Target, a Streptomyces ANTAR domain-containing protein (possibly a single domain of it): MASPTAEELLASVSGLTPERAQQVADDIDECRRLLATGADMDAVQQHLKDQGVGMIQAILITTRLLGDHPSRLRAAREAVEGSPARNATPPE

Starting minibinder, 80 residues: SIKKEILSLLERSIKIAGPVIAKRGWNSVKKKLDSIKDKKFLKKIKAIAKKVLKKGEKGELSKEQLQEKTFHILNLIENH

The two are predicted to dock like this:
Amino acid sequence: MASPTAEELLASVSGLTPERAQQVADDIDECRRLLATGADMDAVQQHLKDQGVGMIQAILITTRLLGDHPSRLRAAREAVEGSPARNATPPE
Amino acid sequence: SIKKEILSLLERSIKIAGPVIAKRGWNSVKKKLDSIKDKKFLKKIKAIAKKVLKKGEKGELSKEQLQEKTFHILNLIENH
């Protein structure tokens, strides 16, 4: 059975496969559980990096954590790209 | 090549909509795209990117909508 989150992703994102949609939905649900335990957004981004989640998928997941409005993409991008997890090595 | 065409379409959409991801994220997508050999996928991505760019050029999408649709194409590439 596809989860409601996976069904929403399939409806809203062109070209997404059912397997991919379910994987993203599972990652979203796990991140929501982390936040519910009191983890902050930086801890969520570290978890995603540790799981091998790429930066762009992390942004997609984070957009869904912040809400489902299109304007949330900028906030999610800033949260992911600015996180310690993604900036552990100095850029120089 | 089809990969160069895909990159050109995405860059044009980004010029209209503004930045979608930081430069390092863009470079990661370019590297991943270069490694993809699935021609059916590449043709599908090109078609989606062209449709999104056309809508952006016609003003049929808000800036935020164009950014989101462009972002989803990058996500498909990264996770192929």

The target site includes the hydrophobic helical residues M55, I56, I59 and L60, together with G54 and Q57. It also takes in the helix and loop stretch from S12 to L16, R20, V24, and a largely polar group comprising R72, L73, R77, E81, R86 and N87.

All structures and binding outcomes here are computed, not measured. Each design is compared with its parent, the best design up to that point. The first parent is the starting binder, which has no reliably predicted position on the target.

## Design 1: positions 21, 67 and 72

Once I21→A, Q67→R and H72→S are made, the binder is predicted to grip the target more loosely than the parent does. Binder position 21 lies in a loop, and the other two lie in helix 4. Neither binder can be placed reliably, so contacts cannot explain the result. The parent stays.

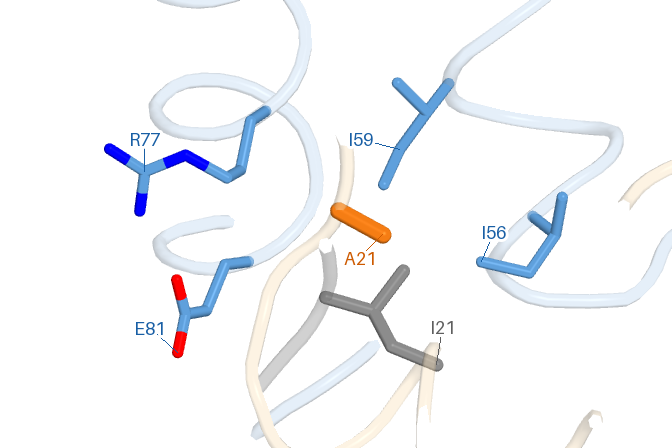
Binder I21→A near target I56, I59, R77 and E81, with the old side chain gray, the new one orange and target residues blue. The close-ups each come from a single predicted structure, whose polar contacts are dashed; the discussion ignores those that don't recur across predictions.

## Design 2: positions 19, 76 and 78

With P19→W, L76→V and E78→L on the binder, predicted binding is down against the parent. The loop exchanges a rigid proline for a bulky aromatic, while helix 4 has a leucine shortened and an acid removed. The binding mode remains uncertain, leaving the cause open, and none is kept.

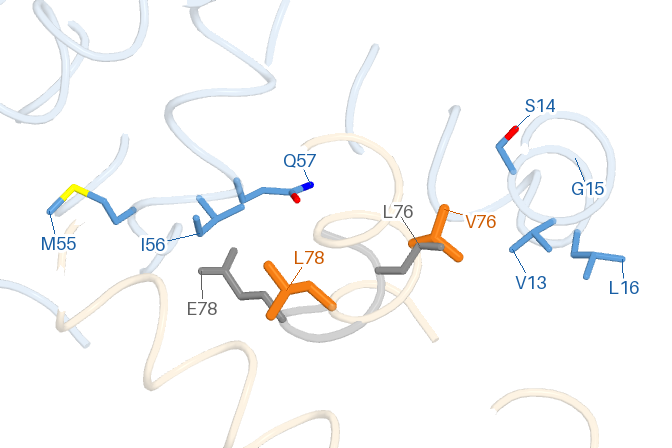
Binder E78→L and L76→V, with target V13 to L16 and M55 to Q57.

## Design 3: positions 21, 22 and 28

Predicted affinity following I21→V, A22→G and S28→I turns out much higher, and the binder now takes a defined position. In its loop, V21 only grazes target I56, I59, R77 and E81, while the G22 backbone hydrogen-bonds to target E81. In helix 2, I28 rests against target M55.

Glycine may let the loop bend toward the acid, and isoleucine plausibly suits a methionine neighbor better than serine does, but their contributions cannot be separated. This design becomes the parent.

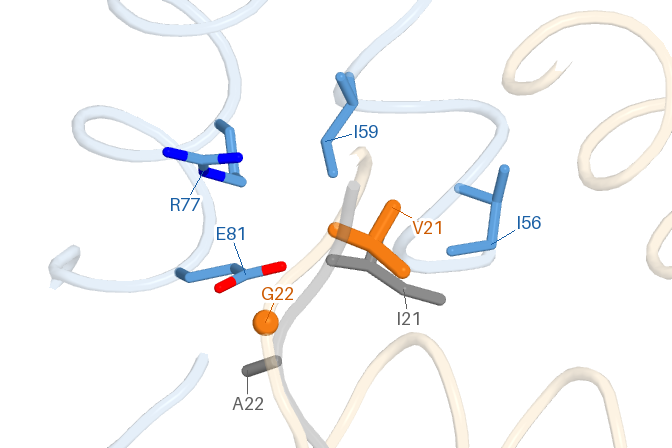
Binder I21→V and A22→G, with target I56, I59, R77 and E81.

## Design 4: positions 25, 44 and 78

Once G25→V, K44→N and E78→Y are made, the binder is expected to hold the target far more loosely. The parent's E78 hydrogen-bonds to the backbone of target M55, I56 and Q57, whereas Y78 merely lies against I56. In helix 3, N44 loses lysine's faint contact with target G15.

In helix 2, V25 meets target M55, I56 and E81 more fully than glycine, but the binder shifts and its I28 and V29 lose their packing. Both crowding and lost hydrogen bonds may contribute. The parent is retained.

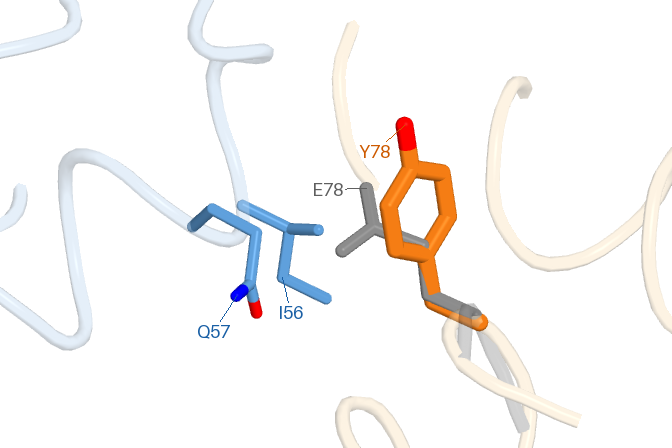
Binder E78→Y with target I56 and Q57, the old binder superimposed on the new pose.

## Design 5: positions 72, 74 and 79

H72→E, L74→I and N79→S in binder helix 4 bring predicted binding down. H72 contacts target S12 and V13 and hydrogen-bonds to the S12 backbone, while E72 only brushes target S14. S79 still meets target R20 but loses Q57. Although I74 sits more closely against target I56, the binder moves and its E78 gives up bonds to the target backbone. The added packing seems not to repay these losses, and the design is set aside.

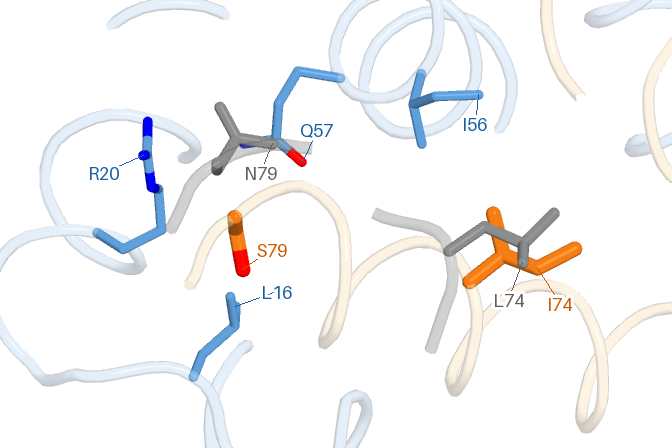
Binder N79→S and L74→I, with target L16, R20, I56 and Q57.

## Design 6: positions 20, 68 and 72

Computed affinity following V20→M, E68→K and H72→Y turns out much lower. Binder M20, like valine, only skims the target. Reversing the charge at position 68 in helix 4 removes a salt bridge to target R72 and may add repulsion. Binder Y72 lies on target S14 and G15 without histidine's hydrogen bond, and binder N79 loses its bond to target Q57. Any of these could matter, and the parent stands.

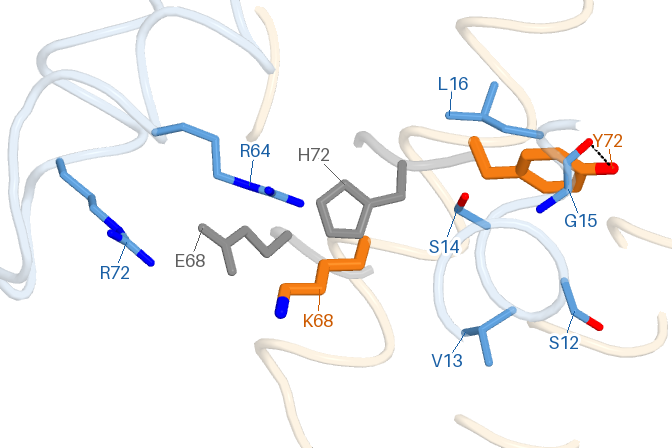
Binder H72→Y and E68→K, with target S12 to L16, R64 and R72.

## Design 7: position 72

Once H72→W is made, the modelled grip is far looser than the parent's. Tryptophan reaches target L9, V13, L16 and L60, but the bond to the target S12 backbone disappears. Binder N75 also loses its hydrogen bond to target Q57, and binder N79 its packing there. The larger ring probably disturbs the seating of helix 4 despite its hydrophobic contacts. Histidine stays.

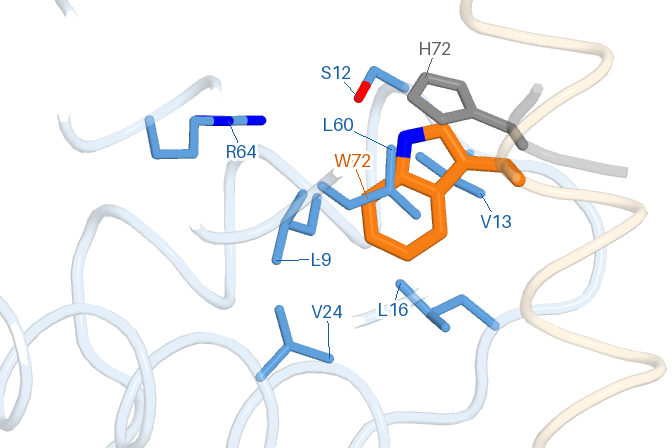
Binder H72→W, with target L9, S12, V13, L16 and L60.

## Design 8: positions 20, 68 and 72

With V20→Y, E68→Q and H72→N on the binder, predicted binding is sharply down. Y20 gains contact with target L73 and R74 and a backbone hydrogen bond to target R77, but binder G22 loses its bond to target E81. Neutral Q68 cannot form the salt bridge, and N72 touches target V13 without bonding to S12. The lost polar interactions may outweigh the gains. Nothing is carried forward.

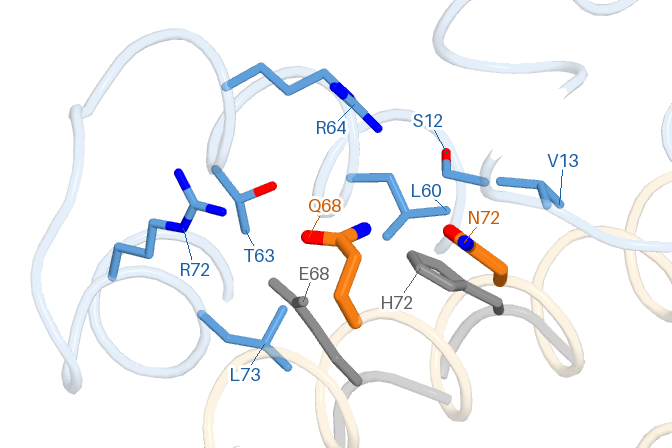
Binder H72→N and E68→Q, with target S12, V13, L60 and R72.

## Design 9: position 78

Predicted affinity following E78→Q turns out lower. Glutamine keeps contact with target I56 but loses G54 and the hydrogen bonds to the backbone of M55, I56 and Q57. These residues begin a target helix, where exposed backbone NH groups favor a negative charge. As the two side chains are similar in size, the carboxylate is probably what matters. E78 is retained.

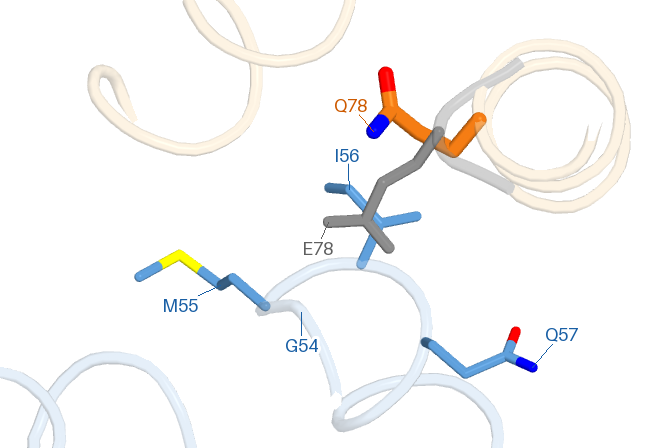
Binder E78→Q, with target G54, M55, I56 and Q57.

## Design 10: position 79

Once N79→Q is made, the binder is predicted to grip about as tightly as the parent does. The longer amide still lies against target Q57, but no longer hydrogen-bonds to it or packs against target R20. Those interactions therefore appear to contribute little here. The parent is unchanged.

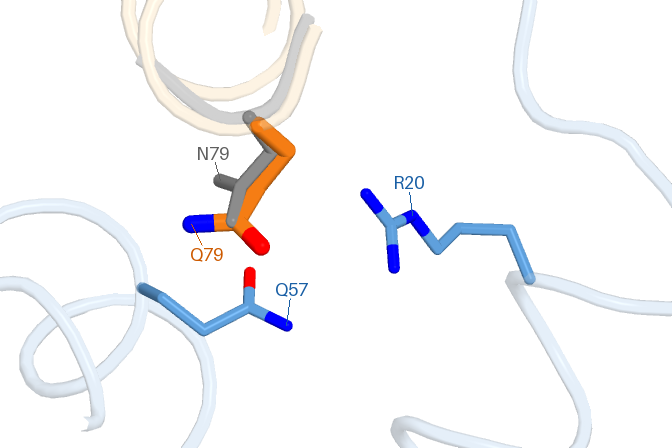
Binder N79→Q, with target R20 and Q57.

## Design 11: positions 20, 72 and 79

V20→Y, H72→F and N79→Q put predicted binding far below the parent's. Binder Y20 bonds through its backbone to target R77, and Q79 bonds to target R20. However, F72 rests on target L10 and S14 with a ring that cannot replace histidine's hydrogen bond, and binder G22 again loses target E81. Since N79→Q alone has little effect, the other two replacements are the likelier causes. None is adopted.

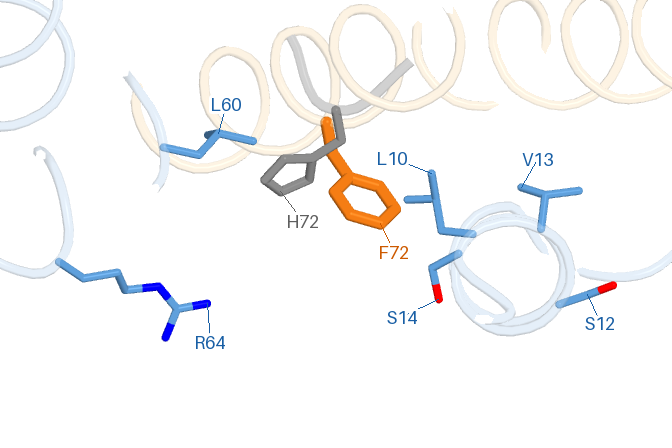
Binder H72→F, with target L10, S12, V13 and S14.

## Design 12: positions 22, 25 and 28

Modelled affinity following G22→H, G25→I and I28→W turns out much lower. Binder H22 hydrogen-bonds to target R77 and E81, I25 contacts both along with I56, and W28 trades target M55 for I56. Elsewhere, binder V29 and F71 lose target I56, and binder H72 loses its bond to target S12. Added bulk in the loop and helix 2 may win local contacts at the expense of the overall fit. The parent remains.

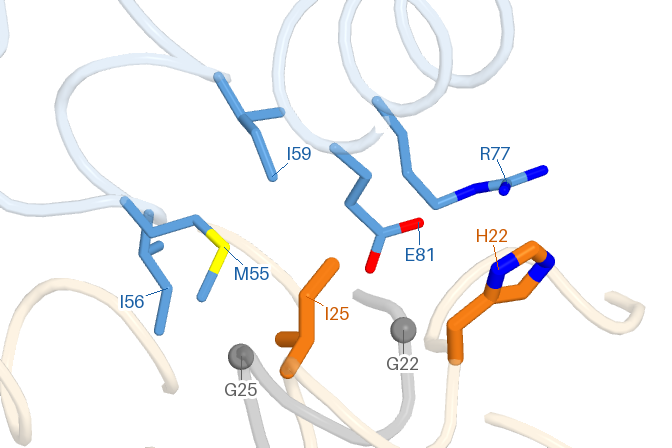
Binder G25→I and G22→H, with target M55, I56, R77 and E81.

## Design 13: positions 31, 74 and 75

Once K31→H, L74→E and N75→M are made, the binder is expected to grip far more tightly. In helix 4, N75 hydrogen-bonds to target Q57 and touches L60, whereas M75 lies across target I56, Q57 and L60. Binder E74 meets target I56 more fully than leucine does. In helix 2, H31 gives up a salt bridge to target E92.

Binder V20 also gains packing with target L73, and binder K44 a bond to the target G15 backbone. Better coverage of the hydrophobic surface is a plausible explanation, though no replacement is isolated. All three pass into the new parent.

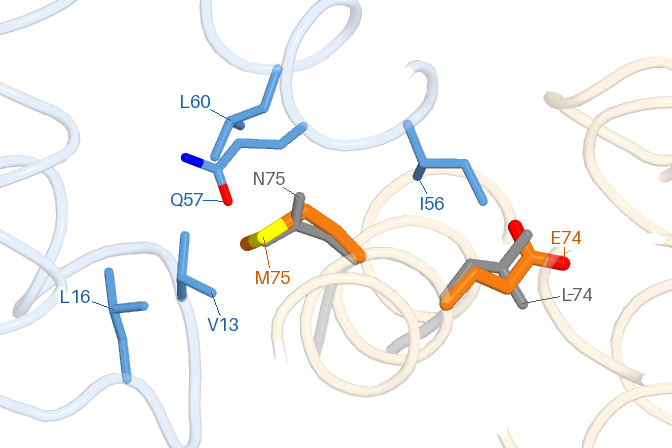
Binder N75→M and L74→E, with target I56, Q57 and L60.

## Design 14: position 75

With M75→F on the binder, predicted binding is up against the parent. The ring leaves target I56 but keeps Q57 and L60 and extends to target V13, L16 and V24, while its backbone hydrogen-bonds to Q57. Binder L76 gains target V13 and binder E78 adds a bond to Q57, although binder V21 and E74 lose their packing with I56. Phenylalanine appears to fill a hydrophobic pocket more completely than methionine, and it is carried forward.

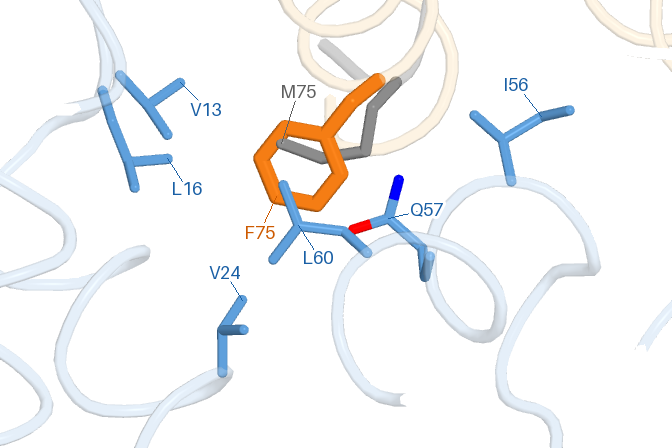
Binder M75→F, with target V13, L16, V24, Q57 and L60.

## Design 15: position 71

Computed affinity following F71→Y turns out lower. This helix 4 residue keeps its contacts with target I56, I59, L60 and L73 and adds hydrogen bonds to the backbone of I56 and L60, while binder F75 loses target V13. Burying a hydroxyl among nonpolar side chains may cost more than the new bonds return. F71 stays.

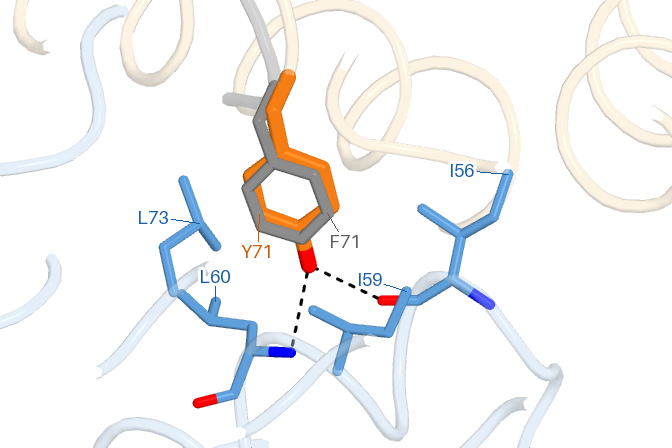
Binder F71→Y, with target I56, I59, L60 and L73.

## Design 16: positions 21, 24 and 48

Once V21→H, R24→Y and I48→S are made, the predicted grip is far looser. Binder R24, in helix 2, lies against target M55 and hydrogen-bonds to N87 and the backbone of E81 and R86, whereas Y24 scarcely reaches E81. Binder H21 only brushes target R77, and S48 in helix 3 loses light contact with target S14 and G15. Binder G22 and K44 also lose hydrogen bonds. Removal of the arginine network is a likely contributor, though it is not tested alone. The parent is kept.

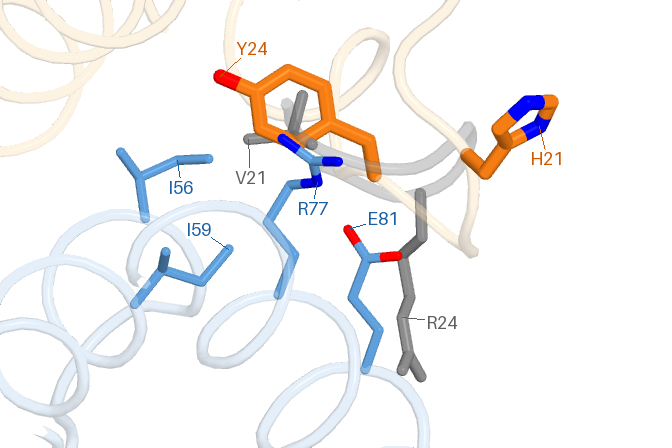
Binder R24→Y and V21→H with target I56, I59, R77 and E81, the old binder superimposed on the new pose.

## Overall result and target preferences

Design 14 is the best overall, with a confidently modelled interface and predicted binding far above that of the start. It carries I21→V, A22→G, S28→I, K31→H, L74→E and N75→F.

Its sequence: SIKKEILSLLERSIKIAGPVVGKRGWNIVKHKLDSIKDKKFLKKIKAIAKKVLKKGEKGELSKEQLQEKTFHIEFLIENH

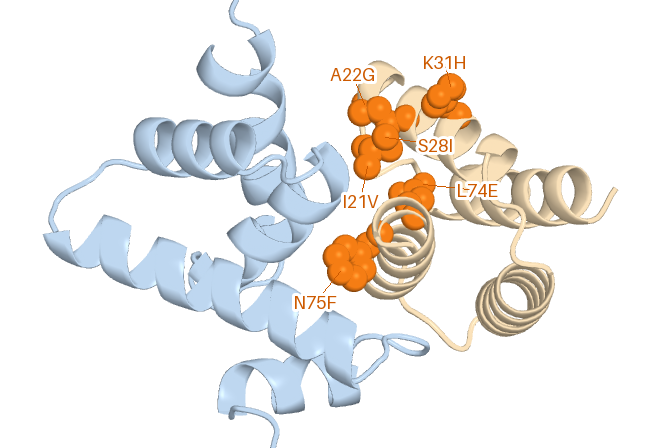
The final complex, with the target pale blue, the binder pale orange and side chains that differ from the start as orange spheres.

The predictions favor an interface built on binder helix 4. Phenylalanine at position 71 covers target I56, I59, L60 and L73, and another at 75 reaches target V13, L16 and V24, supported by binder L76. Glutamate at 78 caps the target helix beginning at M55. Histidine is preferred at 72: every design replacing it fares worse, although only tryptophan is tested alone and the bond to target S12 is absent from the final model. Binder position 79 accepts either amide.

Outside that helix, the evidence comes from combined replacements. It favors glycine at binder positions 22 and 25, arginine at 24 to bond with target E81, R86 and N87, and isoleucine at 28 against target M55.

The predictions argue against enlarging those glycines, placing a larger aromatic at 72, adding a hydroxyl at 71 or removing the charge at 78. Extra contacts tend not to improve predicted binding when they come at the cost of these interactions.